# Designing a nanobody against a bacterial SCP orthologue domain-containing protein

The target is a bacterial SCP orthologue domain-containing protein.

Target sequence: MRDQEVLEEVKSTLALLTAKAPGRAIEVRVPPYAAVQCGDGPTHTRGTPANVIEMNAPTWLALAKGEINWADALINGDIIASGVRADLSEYLPLRIQS

Starting nanobody, numbered sequentially along the chain: QVQLVESGGGLVQAGGSLRLSCAASGRTSSLFAMGWFRQAQGKEREFVATISLDSGNTYYTNSVKGRFTISRDDATNTVYLQMNSLKPEDTAIYYCAAEKDPKAIIEFGEGAYDYWGQGTQVTVSS

All structures and binding effects described here are computed predictions, and none has been measured.

## Trial 1

What happens when the binder's Ser55, in the CDR2 loop, changes to Asp and Ile105, in CDR3, to Val? Predicted binding is weaker. The changes add a negative charge and trim a hydrophobic side chain, but neither design has a reliable placement on the target, so contacts cannot explain the result. The starting design remains the baseline.

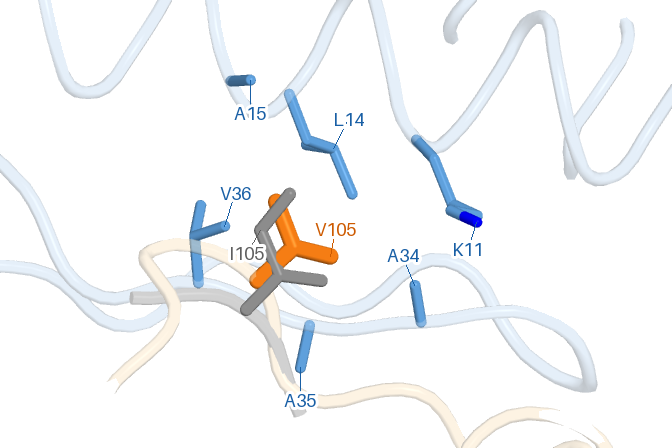
Ile105 to Val near target Lys11, Leu14, Ala15 and Val36, with old side chains gray, new ones orange and target residues blue. Throughout, dashed lines are the polar contacts of just the one model drawn; the description keeps to bonds found in a majority of the models.

## Trial 2

How does the binder fare with Ser55 to Tyr and, in CDR3, Phe108 to Asp? The pair is predicted to be deleterious. One loop gains an aromatic ring while the other trades a ring for a charge. The binding position stays uncertain, and both changes are dropped.

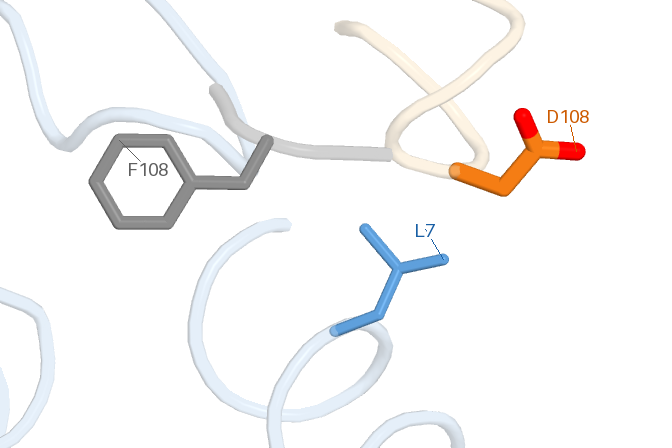
Phe108 to Asp near target Leu7, with the old binder laid onto the new pose.

## Trial 3

What does Tyr59 to Ser, in CDR2, do alone? It is expected to hurt. Serine keeps a hydroxyl but gives up the ring's broad surface. There is no dependable model of the complex to show what that ring touches, and Tyr59 stays.

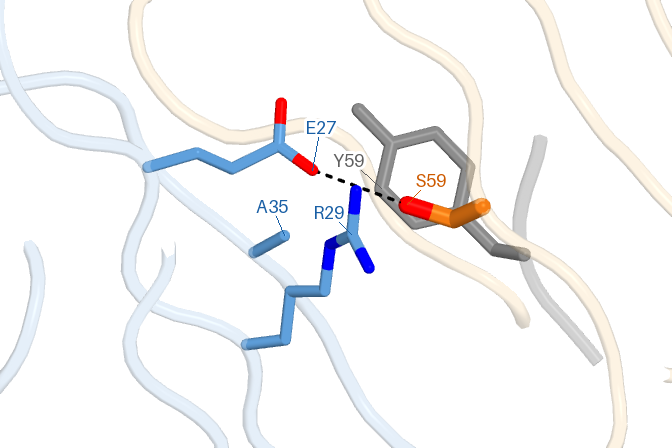
Tyr59 to Ser beside target Glu27, Arg29 and Ala35.

## Trial 4

What about Asp54 to Ser, in the binder's CDR2, with Phe108 to Tyr? This is a poorer predicted binder. Removing a charge and adding a hydroxyl leaves the interface unresolved, so the starting design is still the baseline.

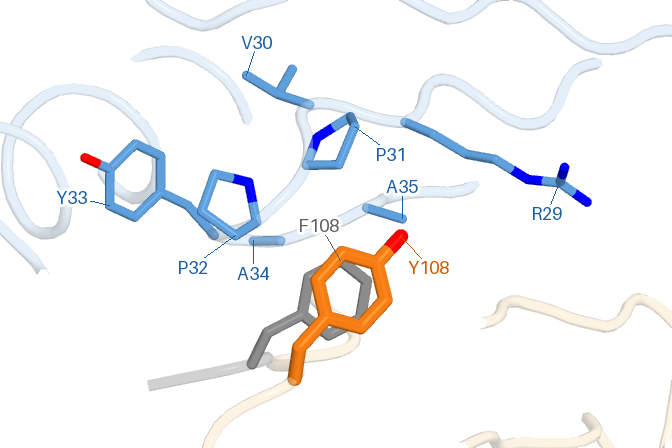
Phe108 to Tyr beside target residues Arg29 through Ala35.

## Trial 5

What comes of shortening two CDR3 side chains, Ile105 to Val and Glu107 to Asp? Predicted binding is far stronger, and a well-defined complex appears where there was none. Val105 nestles against the target's helical Lys11, Leu14 and Ala15 and strand residue Val36, a largely nonpolar patch suited to a small hydrophobic group. Asp107 rests against target Leu7 and Lys11, forming a salt bridge with the lysine.

The shorter side chains may let the loop sit closer. Val105 brings no such gain alongside Asp55 in trial 1, and Asp107 is not tested alone, so the credit belongs to the pair. This design becomes the baseline.

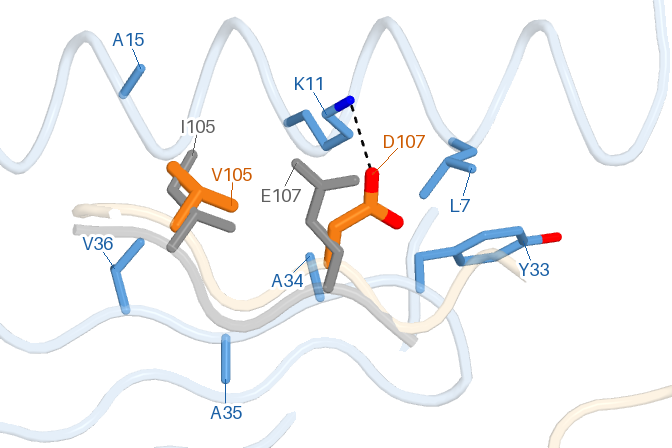
Ile105 to Val and Glu107 to Asp among target Leu7, Lys11, Ala15 and Tyr33 through Val36.

## Trial 6

What is the effect of Gly109 to Asn in CDR3? The change is predicted to be strongly deleterious. Gly109 only grazes target Leu7 and Tyr33, yet with Asn the binder has no reliable placement. Glycine allows backbone shapes that other residues find costly, and the loop may depend on that freedom. Gly109 stays.

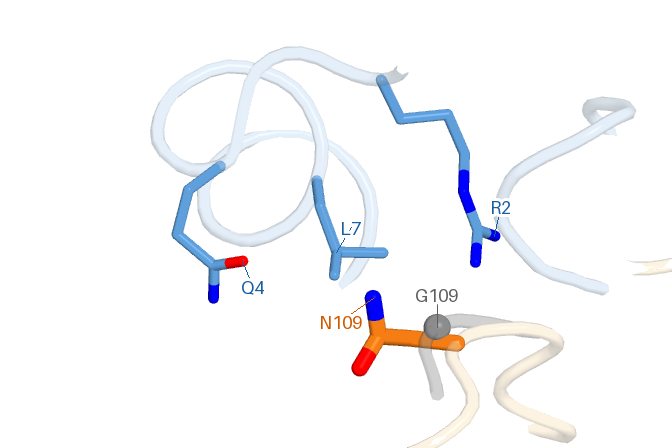
Gly109 to Asn near target Arg2, Gln4 and Leu7.

## Trial 7

How do Tyr59 to Val and Phe108 to Leu fare together? They give a much poorer predicted binder. In the baseline, Tyr59 hydrogen-bonds to target Glu27 and lies against Glu27, Arg29 and Ala35, all in strands. Phe108 covers target Pro32, Tyr33 and Ala34, and its backbone hydrogen-bonds to that of Tyr33.

With both rings gone, the model no longer settles on an interface. Smaller aliphatic groups probably cover this surface less well, though either change could be responsible. Neither is kept.

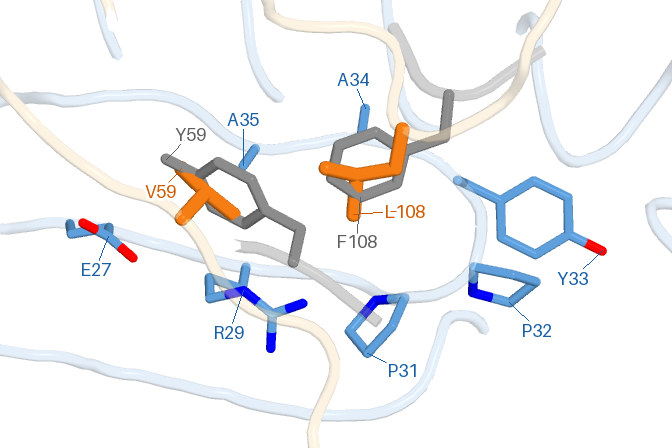
Phe108 to Leu and Tyr59 to Val beside target Glu27, Arg29 and Pro31 through Ala35.

## Trial 8

What if Thr58, in CDR2, changes to Asn and Asp107 to Tyr? Predicted binding is far weaker, and the placement becomes uncertain. Thr58 merely brushes target Arg29, whereas Asp107 pairs with target Lys11. Replacing that acid with a bulky, uncharged ring is the likelier cause, although the changes are not separated. The baseline stands.

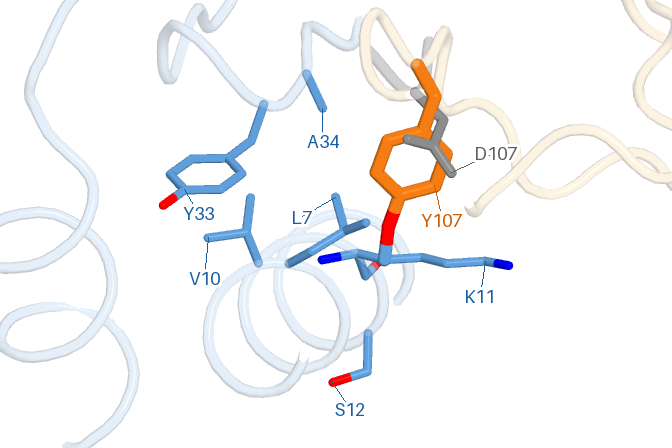
Asp107 to Tyr near target Leu7, Lys11, Tyr33 and Ala34.

## Trial 9

What do Val105 to Leu and Phe108 to Tyr do? They are expected to hurt. Leu105 still meets target Lys11, Leu14 and Val36, but touches Ala34 in place of Ala15. Tyr108 retains the contacts of Phe108 and extends to target Pro31 and Ala35.

Elsewhere, binder Asn57 reaches target Pro49, the Thr58 backbone bonds to target Arg29, and Asp107 gains a salt bridge to target Arg2. However, Asp107 stops packing against Lys11, and binder Phe47 leaves target Pro32. The larger side chains may shift the binder into a less snug fit despite the new contacts. Both are discarded.

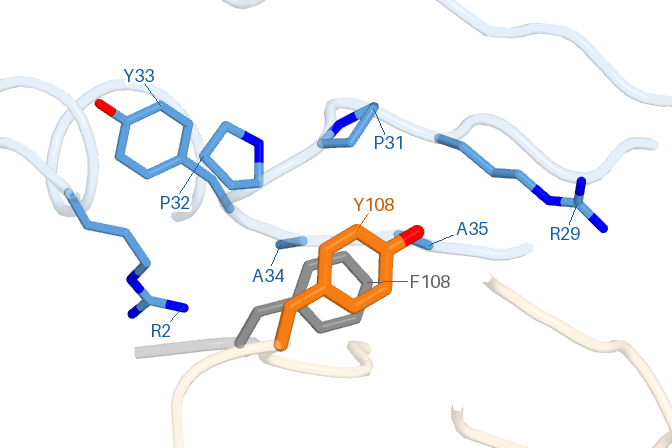
Phe108 to Tyr near target Arg2, Arg29 and Pro31 through Ala35.

## Trial 10

What follows from Ser55 to His with Asp101 to Glu, in CDR3? The pair is predicted to be beneficial. Ser55 has no lasting contact, but the longer His55 lies against Arg24, in a target loop, and hydrogen-bonds to it. Position 101 makes no consistent contact with either acid.

The new reach to Arg24 is a plausible explanation, though it is not isolated. The gain comes despite binder Arg72 approaching the like-charged target Arg46. Both changes join the baseline.

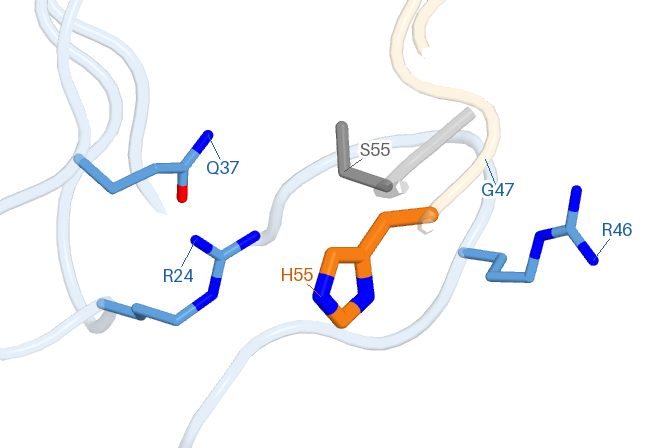
Ser55 to His near target Arg24, Gln37, Arg46 and Gly47.

## Trial 11

What does Ser52 to Ile, in CDR2, bring? It yields a better predicted binder. Neither residue holds a contact with the target, but binder Arg72 is no longer close to target Arg46. The effect is probably indirect: the branched hydrophobic side chain may adjust the loop and ease that repulsion. Ile52 is carried forward.

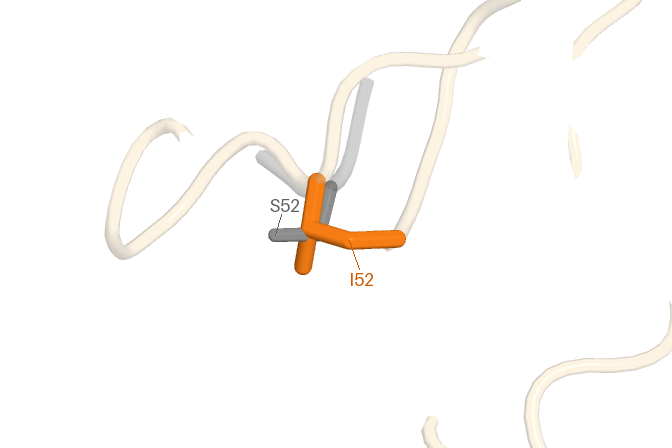
Ser52 to Ile, with no target residue close enough to be drawn.

## Trial 12

How does the binder respond to Tyr59 to Leu and Val105 to Ala? Predicted binding is much weaker, with no trustworthy placement. Leucine cannot reproduce the tyrosine's hydrogen bond to target Glu27, and alanine probably underfills the patch around target Leu14 and Val36. Either loss could matter, and the baseline is retained.

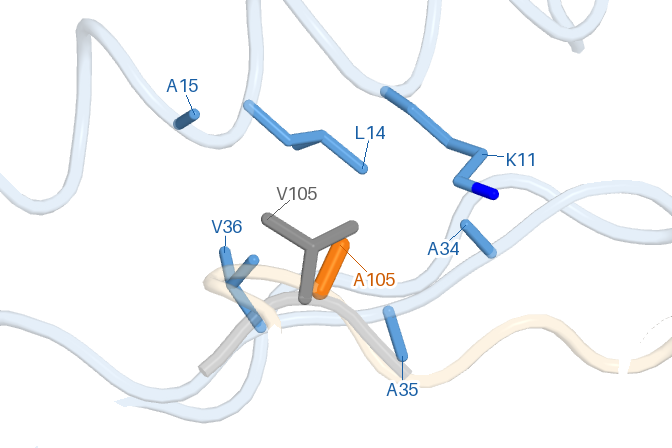
Val105 to Ala near target Lys11, Leu14, Ala15 and Val36.

## Trial 13

And what of Tyr59 to Gly with Val105 to Leu? These are predicted to be strongly deleterious, leaving the interface undefined. Glycine removes the whole side chain that lies across target Glu27, Arg29 and Ala35. Leu105 is compatible with a defined complex in trial 9, which points toward position 59 without proving it. Both changes are dropped.

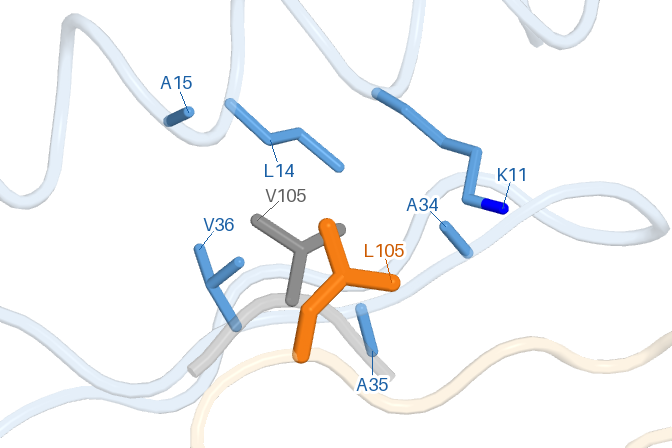
Val105 to Leu near target Lys11, Leu14, Ala15 and Val36.

## Trial 14

What happens with Tyr59 to Asn alone? It is expected to hurt badly. Asn59 hydrogen-bonds to target Glu27 and Arg29 and still packs against Arg29, but loses the ring's packing against Glu27 and Ala35. Binder Asn57 gains contact with target Pro49, and Asp107 a salt bridge to target Arg2, without making up the difference.

This single change suggests that hydrogen bonding is not enough here and that the ring's surface matters, in keeping with every other replacement of Tyr59. The tyrosine stays.

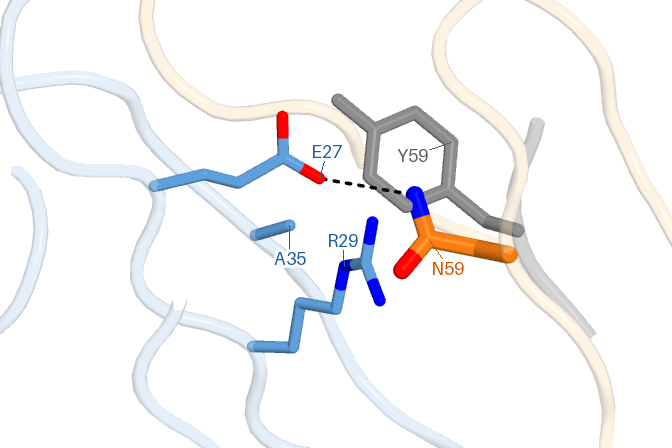
Tyr59 to Asn beside target Glu27, Arg29 and Ala35.

## Trial 15

What results from Ile106 to Thr and Gly109 to Phe, both in CDR3? The design is a far poorer predicted binder. Thr106 preserves the backbone hydrogen bond to target Ala35, and Phe109 presses on target Leu7 and Tyr33, which glycine only skims. Binder Asp54 gains a salt bridge to target Arg24 and His55 packs against that arginine, while Tyr59 loses its packing on target Arg29.

These contacts do not readily explain so large a drop. Losing glycine may strain the loop, as trial 6 suggests, or the more polar Thr106 may support it less well. Neither change is adopted.

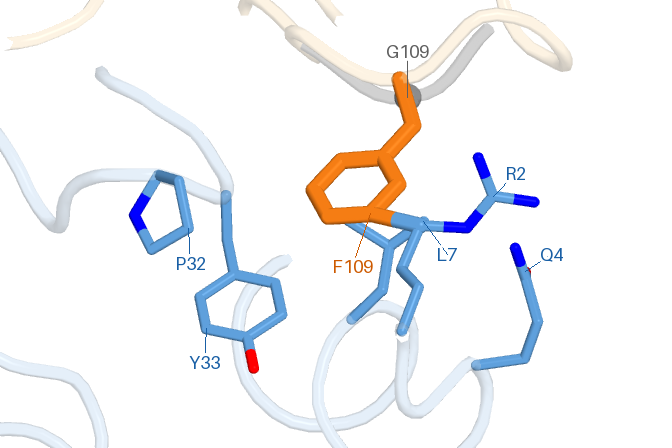
Gly109 to Phe near target Arg2, Gln4, Leu7, Pro32 and Tyr33.

## Trial 16

What do His55 to Asp and, in CDR3, Glu99 to Lys achieve? They are expected to help. In the current baseline, His55 only brushes target Arg24, Thr45, Arg46 and Gly47, whereas Asp55 forms a salt bridge with Arg24. Position 99 has no persistent contact before or after.

An acid suits this arginine-bearing surface, although Lys99 may contribute indirectly. Asp55 also appears in trial 1, with the opposite outcome, so its value may depend on the rest of the binder. Both changes enter the baseline.

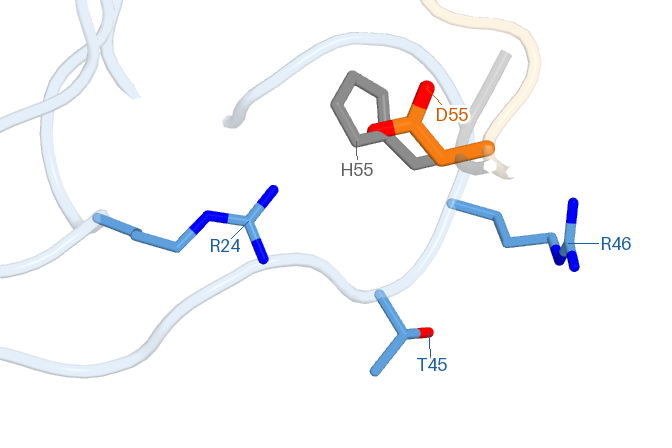
His55 to Asp near target Arg24, Thr45 and Arg46.

## Trial 17

How do Ala104 to Met and Val105 to Tyr fare in CDR3? Predicted binding is far weaker, and the binder's position becomes uncertain. Ala104 lightly touches target Ala35 and Val36, while Val105 fits between the helix and the strand. A tyrosine probably crowds that space, though methionine may share the blame. The baseline is unchanged.

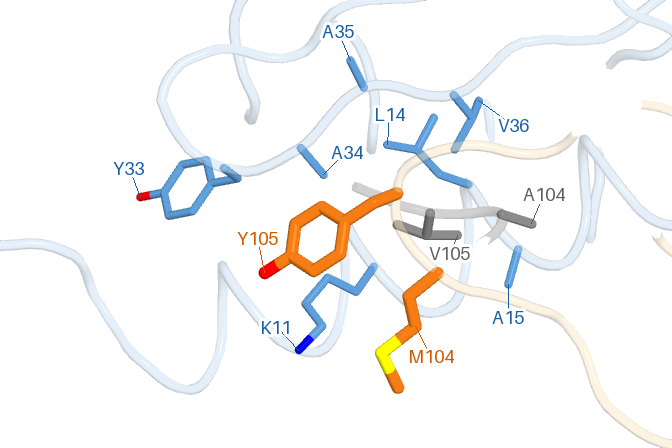
Val105 to Tyr and Ala104 to Met near target Lys11, Leu14, Ala15 and Tyr33 through Val36.

## Trial 18

What comes of Asp55 to Asn with Ala104 to Lys? The pair is predicted to be about neutral. Asn55 gives up the salt bridge and only grazes target Arg24, Thr45, Arg46 and Gly47. Lys104 keeps alanine's faint contact with target Ala35 and Val36 and also brushes Thr18 and Gln37.

The salt bridge may be dispensable, or the two changes may offset each other. Position 104 evidently has room for a long side chain. The baseline is retained.

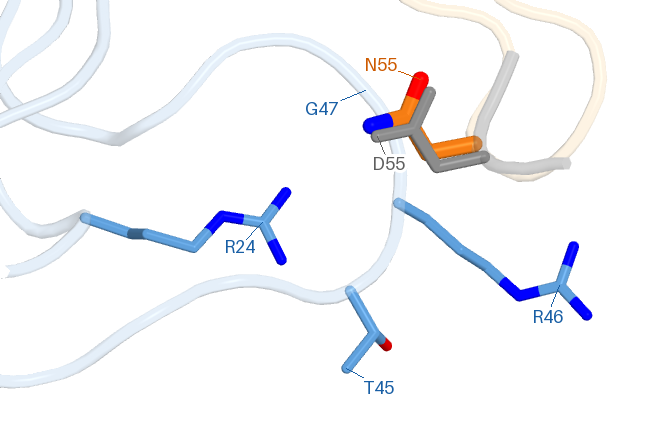
Asp55 to Asn near target Arg24, Thr45, Arg46 and Gly47.

## The resulting design

The best design comes from trial 16 and carries Ser52 to Ile, Ser55 to Asp, Glu99 to Lys, Asp101 to Glu, Ile105 to Val and Glu107 to Asp. It is a far better predicted binder than the start, with a confidently modelled interface.

Final sequence: QVQLVESGGGLVQAGGSLRLSCAASGRTSSLFAMGWFRQAQGKEREFVATIILDDGNTYYTNSVKGRFTISRDDATNTVYLQMNSLKPEDTAIYYCAAKKEPKAVIDFGEGAYDYWGQGTQVTVSS

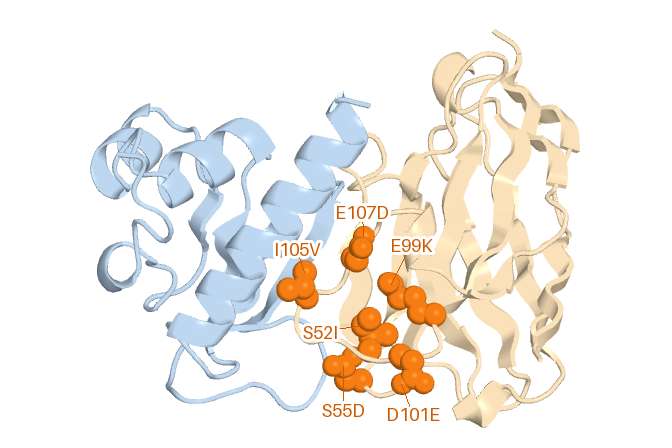
The final complex, with the target pale blue, the binder pale orange and side chains that differ from the start as orange spheres.

## What this target wants

The predictions favor a CDR3 that runs along the target's strand while touching the neighboring helix. Binder positions 106 and 108 make backbone hydrogen bonds to target Ala35 and Tyr33. Position 105 suits a compact hydrophobic valine against target Lys11, Leu14, Ala15 and Val36. Position 107 suits a short acid facing target Lys11, and position 108 a phenylalanine over target Pro32 through Ala35.

In CDR2, the predictions favor Tyr59, which combines packing with a hydrogen bond to target Glu27, a residue that Asn57 also bonds to. Ile52 appears to help indirectly, and position 55 accepts an acid or another polar group near target Arg24. The framework completes the modelled interface: binder Phe47 rests on target Pro32, Asn62 meets target Pro31, and Lys65 forms a salt bridge with target Glu54.

The predictions argue most directly against replacing Tyr59 with a smaller residue or giving up Gly109. Paired changes also caution against resizing Val105, losing the acid at 107 or altering Phe108. Added contacts do not reliably strengthen predicted binding, so they are best sought where they leave this core fit intact.